User: The target is pyridoxal kinase, the enzyme that phosphorylates vitamin B6. Where does this minibinder sit on it?

Target: MANEECRVLSIQSTVVFGYVGNKSASFPLQVLGFDVSTINSVQFSNHTGYGKFKGQVLNDDDVECLYEGLKENNIHNFTHLLTGYIGSKSFLQKVGDIIKDMKITNPTLTYVCDPVMGDNGKMYVPKELLPVYKETILPLADIITPNQYEADCLPVVMKQTVHQCHNGTA

Starting binder: MLVITKEEVREELGDDGPPYVIAILALLPQESARGDLSDAELKEALKRFLKAMAEAMGDPDFDDDAAEEEAERWLRLFQRAKERSQ

Structure prediction before any mutation:
């Protein structure tokens, strides 16, 4: 029996020491009542800001294989998808395929995309990711969380009203 | 599509790591934007979350007034993003 409001798949980095990506997100999501499933796009000893790190990077075949396993057992019906750092074009393209399939399974899927590409005028992912985000990934996203550099790179029109209080009542 | 920038998160919530705060904040505004939660219901959910996190992080004295104030800061982020998307 699926809980349509509480099942999240999170495709993000993880670290052995510290808190980034899936390691940072899992506990808060569990507190909110989500059943959290993780695919660790990378597993590093620590975040890259230390200057030295070691670890493993999942490739597109790996993420496809994991998703196929979920499908074969009919446990791929999620209510939410989160994505964060992704370091290669082929992986991001495969994630695009997975999002489309997840939306077929659950048309009300909520996709939150952190389009990690760079900061402060520097891109630290292959530039080939930019057109995949623009053309494939962002059109599928419900919420995006860029920094200012990433927002400037993306063709997202951001509009802002002068109203300070908005009480959304459906 | 809602857009919530990392800079806005830092302005409202401080320099704490966006890796999990942004994901959670983004999920909560999406639920409210779909009409599932009123602003009052969202604030109460945020308060429960913040108090549970404070307890888990070893600050069991994070009281209801602190939770209310922090939840209102989170709610402002949602409201700004929702107004931006209209």
């Amino acid at each position: 029996m699926a809980n349509e409001e509480c099942r999240v798949l999170s495709i993000q980095s993880t670290v052995v020491f510290g808190y980034v990506g899936n390691k940072s997100a899992s506990f808060p999501l569990q507190v909110l009542g989500f059943d959290v499933s993780t695919i660790n796009s990378v597993q590093f000893s620590n975040h890259t800001g230390y200057g030295k790190f070691k670890g493993q990077v999942l490739n597109d075949d790996d993420v496809e294989c994991l998703y196929e396993g979920l499908k074969e057992n009919n446990i791929h019906n999620f209510t939410h998808l989160l994505t964060g750092y992704i370091g290669s074009k082929s992986f991001l393209q495969k994630v695009g395929d997975i999002i489309k399939d997840m939306k077929i399974t659950n048309p009300t899927l909520t996709y939150v995309c952190d389009p990690v590409m760079g900061d402060n005028g520097k891109m630290y992912v292959p530039k080939e990711l930019l057109p995949v985000y623009k053309e494939t990934i962002l059109p599928l996203a419900d919420i995006i969380t860029p920094n200012q550099y990433e927002a400037d790179c993306l063709p997202v029109v951001m509009k802002q009203t002068v109203h300070q209080c908005h009480n959304g009542t459906a | 599509m809602l857009v919530i920038t990392k800079e806005e998160v830092r302005e409202e919530l401080g320099d704490d790591g966006p890796p999990y705060v942004i994901a959670i904040l983004a999920l909560l505004p999406q639920e409210s934007a779909r009409g599932d939660l009123s602003d009052a219901e969202l604030k109460e959910a945020l308060k429960r979350f913040l108090k549970a996190m404070a307890e888990a992080m070893g600050d069991p004295d994070f009281d209801d007034d602190a939770a209310e104030e922090e939840a209102e800061r989170w709610l402002r982020l949602f409201q700004r993003a929702k107004e931006r998307s209209q």

Expert: The binder's N-terminus runs along the target's D142 to P146, pairing backbone to backbone, and binder K6 forms a salt bridge with target D114. Helices 2 and 3 cover a largely hydrophobic surface that includes target F27, P28, V31, L32, F34, L82 and V112. All structures and outcomes here are computed by a model, with nothing measured.

User: The first step edits the binder with L2I, L27F and R73A. What happens?

Expert: It is predicted to bind better and becomes the incumbent. The pose shifts, and residue 27 in helix 2 trades target F34, H80, L82 and V112 for L32, a suitable partner for an aromatic ring. Residue 2 keeps its backbone hydrogen bonds but leaves target I143, while residue 73 stays off the interface. No edit can be credited alone.

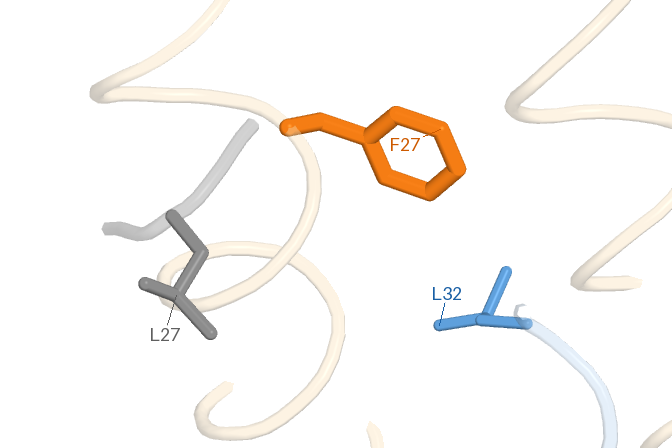
L27F beside target L32, with the old binder laid onto the new pose, the old side chain gray, the new one orange and target residues blue. Here and below, any dashes link polar atoms that lie close in one sampled model; some don't hold up in repeat predictions, and the text doesn't count them.

User: What about I4T, L25I and R84L?

Expert: The predicted effect is strongly negative, and the variant cannot be placed reliably. In the incumbent, I4 pairs with the backbone of target I144, L25 touches target H80 and V112, and R84 touches target M158. All three edits disturb the interface, so the cause is unresolved.

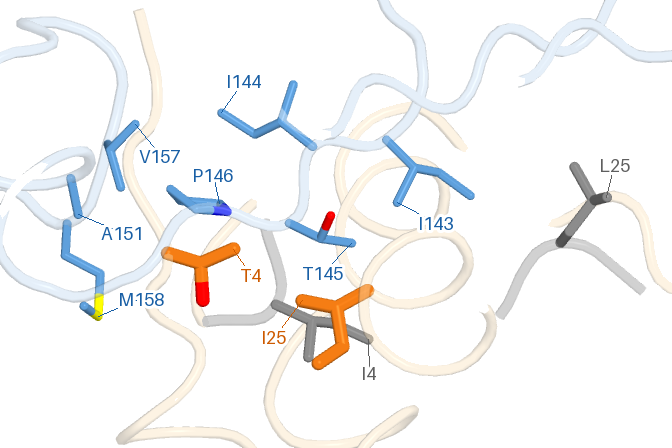
L25I and I4T laid onto the earlier pose, with target I143 to P146, A151, V157 and M158.

User: And A26M?

Expert: It is predicted to be neutral, so the incumbent stays. In helix 2, alanine touches only target F34, whereas methionine, in a shifted pose, reaches target V8, L29, H80, L82 and V112. A flexible, nonpolar chain suits that pocket, yet the wider contact brings no clear gain.

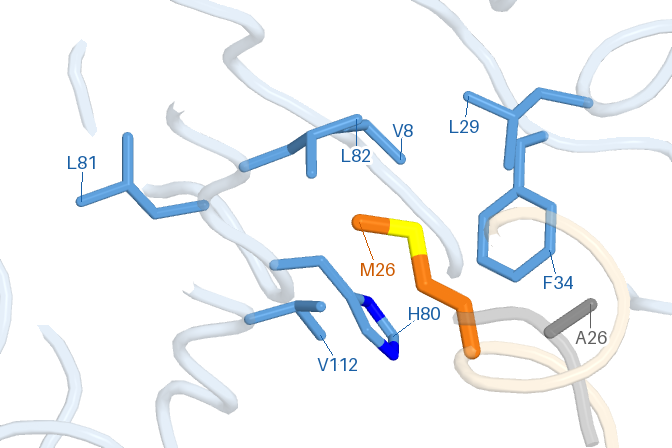
A26M with target V8, L29, F34, H80, L82 and V112.

User: What does E7D do in helix 1?

Expert: This edit is predicted to be beneficial and is carried forward. Glutamate touches target N147 and hydrogen-bonds to the backbone of Q148, but lies near the like charge of D119. The shorter aspartate only grazes Q148. Reduced repulsion might contribute, though the pose also shifts, bringing binder I22 against target L82 and giving A26 a backbone hydrogen bond to target H80.

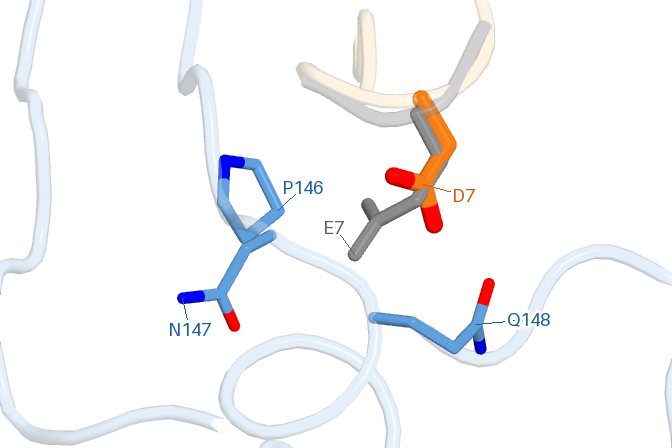
E7D with target P146, N147 and Q148.

User: Suppose A26M comes together with Q30T.

Expert: The pair is predicted to bind better, and both join the incumbent. M26 fills the pocket of target V8, L29, F34, H80, L82 and V112. One helical turn along, residue 30 exchanges contact with target I143 for a hydrogen bond to H80, which suits threonine's hydroxyl. The edits may cooperate, although the background has also changed since A26M was tried alone.

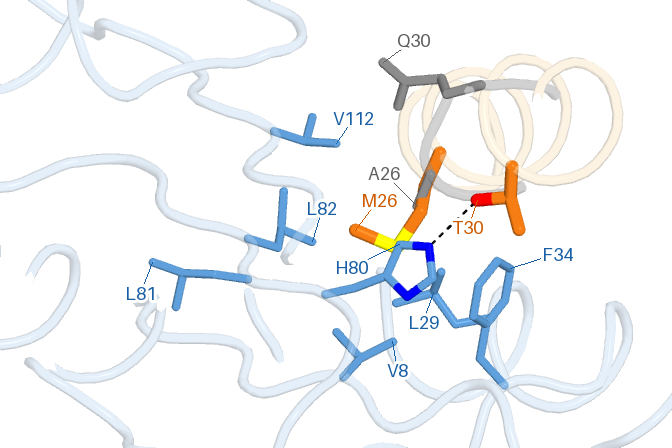
A26M and Q30T with target V8, L29, F34, H80, L82 and V112.

User: How does I22Q fare?

Expert: It is predicted to be harmless but no improvement, and is not kept. Glutamine retains this helix 2 position's contact with target L82 and adds a hydrogen bond to Q12. That bond may merely repay the cost of taking an amide out of water.

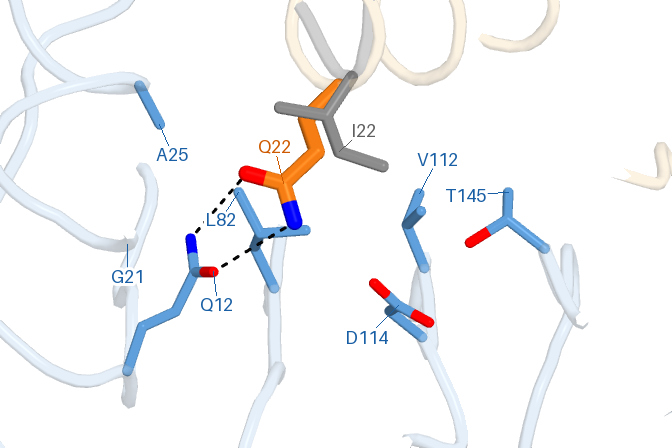
I22Q with target Q12, A25, L82, V112 and D114.

User: What if D7E restores the glutamate?

Expert: The predicted effect is negligible, so D7 stays. The contacts with target N147 and Q148 return, as does the closeness to D119. Any advantage of aspartate therefore seems to depend on the rest of the design, and repulsion alone is a weak explanation.

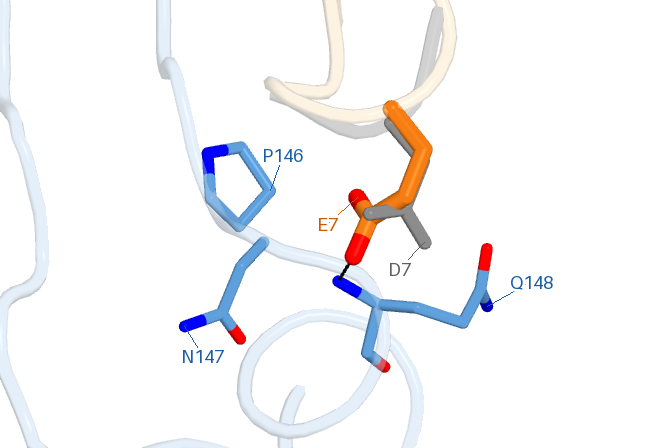
D7E with target P146, N147 and Q148.

User: And the charge reversal E11R?

Expert: It is predicted to be neutral and is dropped. Neither side chain at this helix 1 position makes lasting contact with the target, which probably explains the indifference.

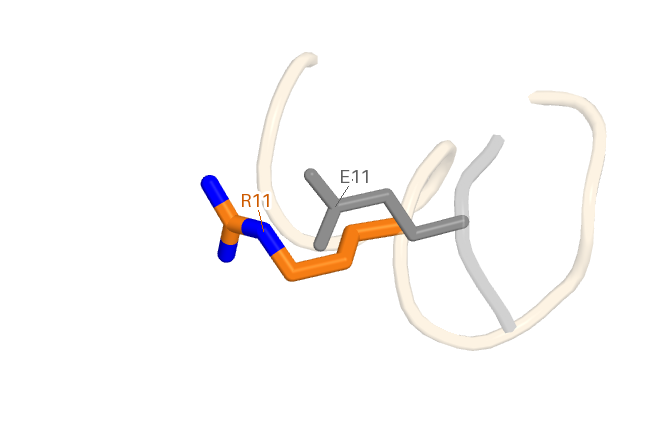
E11R, with no target residue near enough to draw.

User: What comes of P18I with E83R?

Expert: The variant is predicted to bind far worse. Neither position holds a contact before or after, though binder M26 loses target F34 and binder F27 loses target M1. Those changes hardly explain so large a drop. Proline may shape the loop before helix 2, or the charge reversal may disturb helix 4.

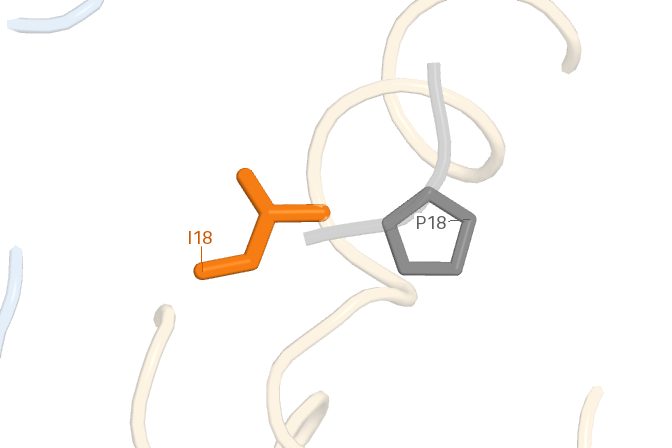
P18I, with the old binder laid onto the new pose and no target residue near enough to draw.

User: How about D16E, P29L and K51L?

Expert: Together they are predicted to be harmful, leaving the incumbent in place. In helix 2, L29 keeps proline's contact with target I143 and adds T110, while residues 16 and 51 remain off the interface. The contacts give no clear cause, though losing proline could alter the helix's shape.

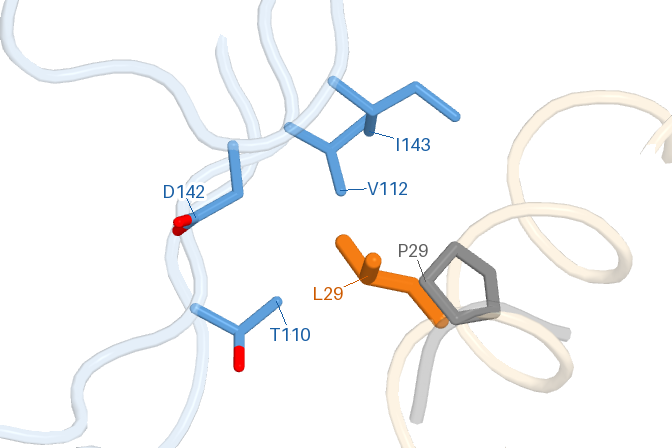
P29L with target T110, V112, D142 and I143.

User: And E41D with W74H?

Expert: This pair is predicted to be deleterious. These positions in helices 3 and 4 touch no target residue steadily in either design. Replacing a large tryptophan might weaken the binder's own packing, but that is only an inference.

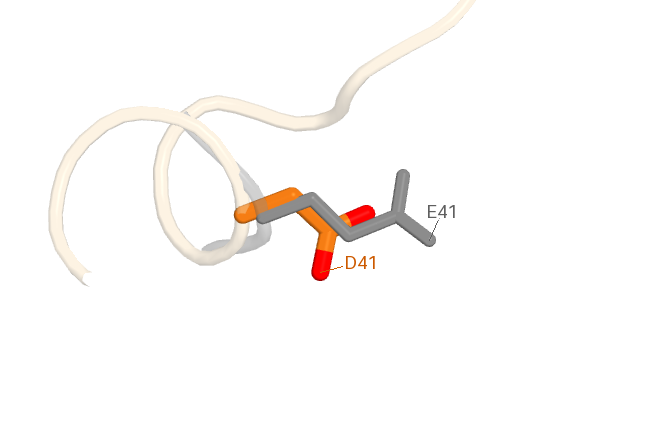
E41D, with no target residue near enough to draw.

User: What about A33R, D64E and A71G?

Expert: The predicted effect is neutral, and none is kept. From helix 2, R33 reaches what alanine cannot, hydrogen-bonding to target T110 and the backbone of T108. The helix 4 edits make no contact. The new bonds may be worth little, or glycine's poor helix propensity may offset them.

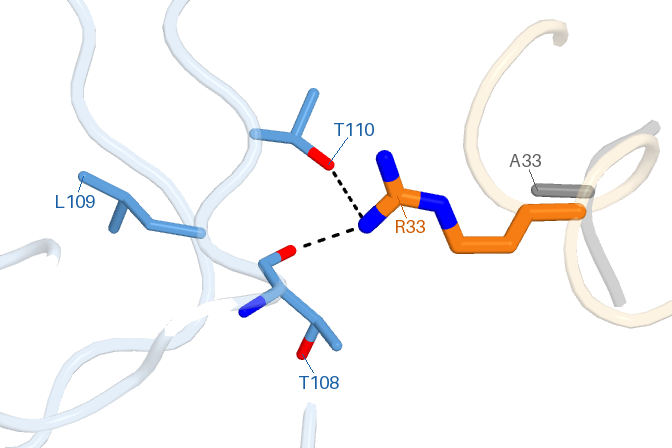
A33R with target T108, L109 and T110.

User: What does A52Q do?

Expert: It is predicted to bind about as well, so alanine stays. Glutamine turns a glancing contact between helix 3 and target V31 into a fuller one, but a polar side chain probably gains little against valine.

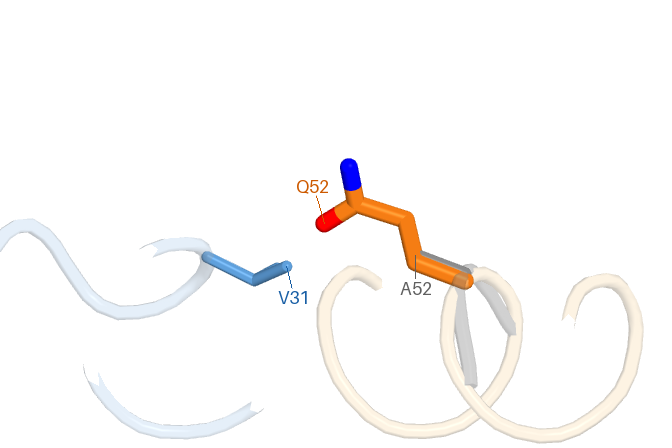
A52Q with target V31.

User: And M1Y, I22D and F49I together?

Expert: They are predicted to be very harmful. Y1 keeps target I144 but trades A141 for L138 and D142. D22 puts a charge against the nonpolar target L82. In helix 3, the smaller I49 keeps target L32 but loses P28 and V31. Burying a charge and removing the ring are both plausible costs, and this step cannot separate them.

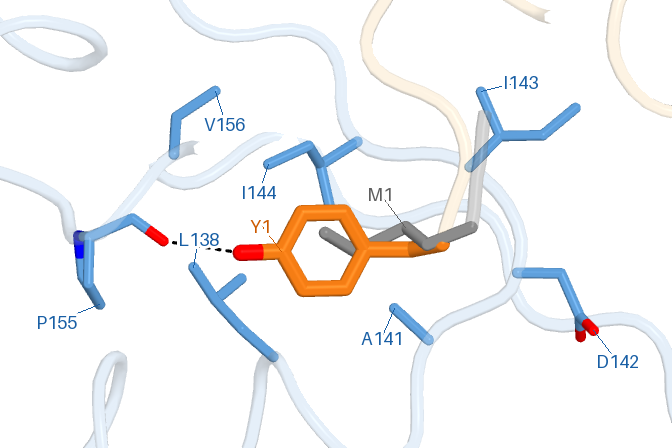
M1Y with target L138, A141, D142, I143 and I144.

User: How does I4V do?

Expert: It is predicted to be neutral and is not adopted. Valine preserves the hydrogen bonding to target I144, which runs through the backbone and so need not depend on the extra carbon.

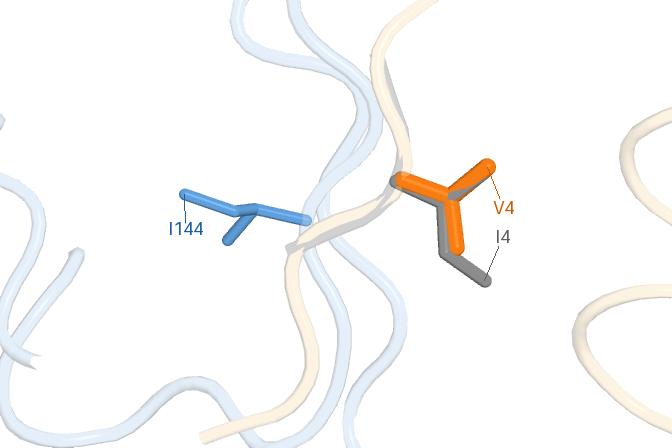
I4V with target I144.

User: Which design comes out best?

Expert: The incumbent carrying L2I, E7D, A26M, L27F, Q30T and R73A. It is predicted to bind far better than the start, with a confidently modelled interface.

Final binder: MIVITKDEVREELGDDGPPYVIAILMFLPTESARGDLSDAELKEALKRFLKAMAEAMGDPDFDDDAAEEEAEAWLRLFQRAKERSQ

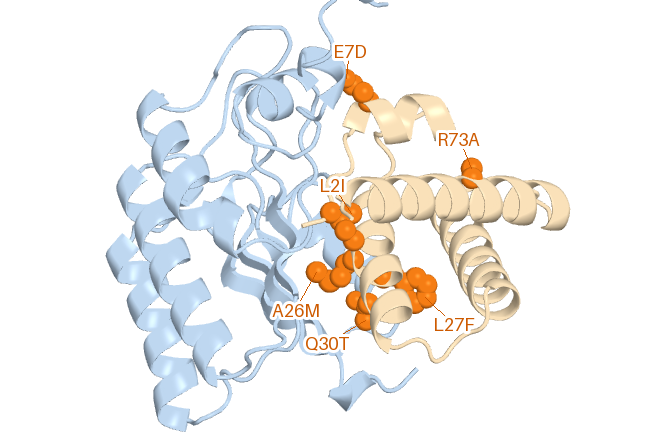
The final complex, with the target pale blue, the binder pale orange and the side chains changed from the start as orange spheres.

User: So what does this target want from a binder?

Expert: The predictions favor an extended N-terminus pairing with target D142 and I144, with isoleucine or valine at binder position 4, and K6 meeting target D114. Position 7 accepts either acidic residue in the final design.

In helix 2, they favor methionine at 26, in the pocket around target L82 and V112, together with threonine at 30 bonding to target H80. Binder F27, F49 and M53 supply large nonpolar side chains for the target's surface from F27 to F34. Position 22 accepts isoleucine or glutamine.

Be wary of a charge at 22, a smaller residue at 49, or replacing binder P18, P29 or W74, although each was tried only alongside other edits. Extra contacts at the rim bring no predicted gain by themselves in these steps, and residues away from the interface are not automatically free to change.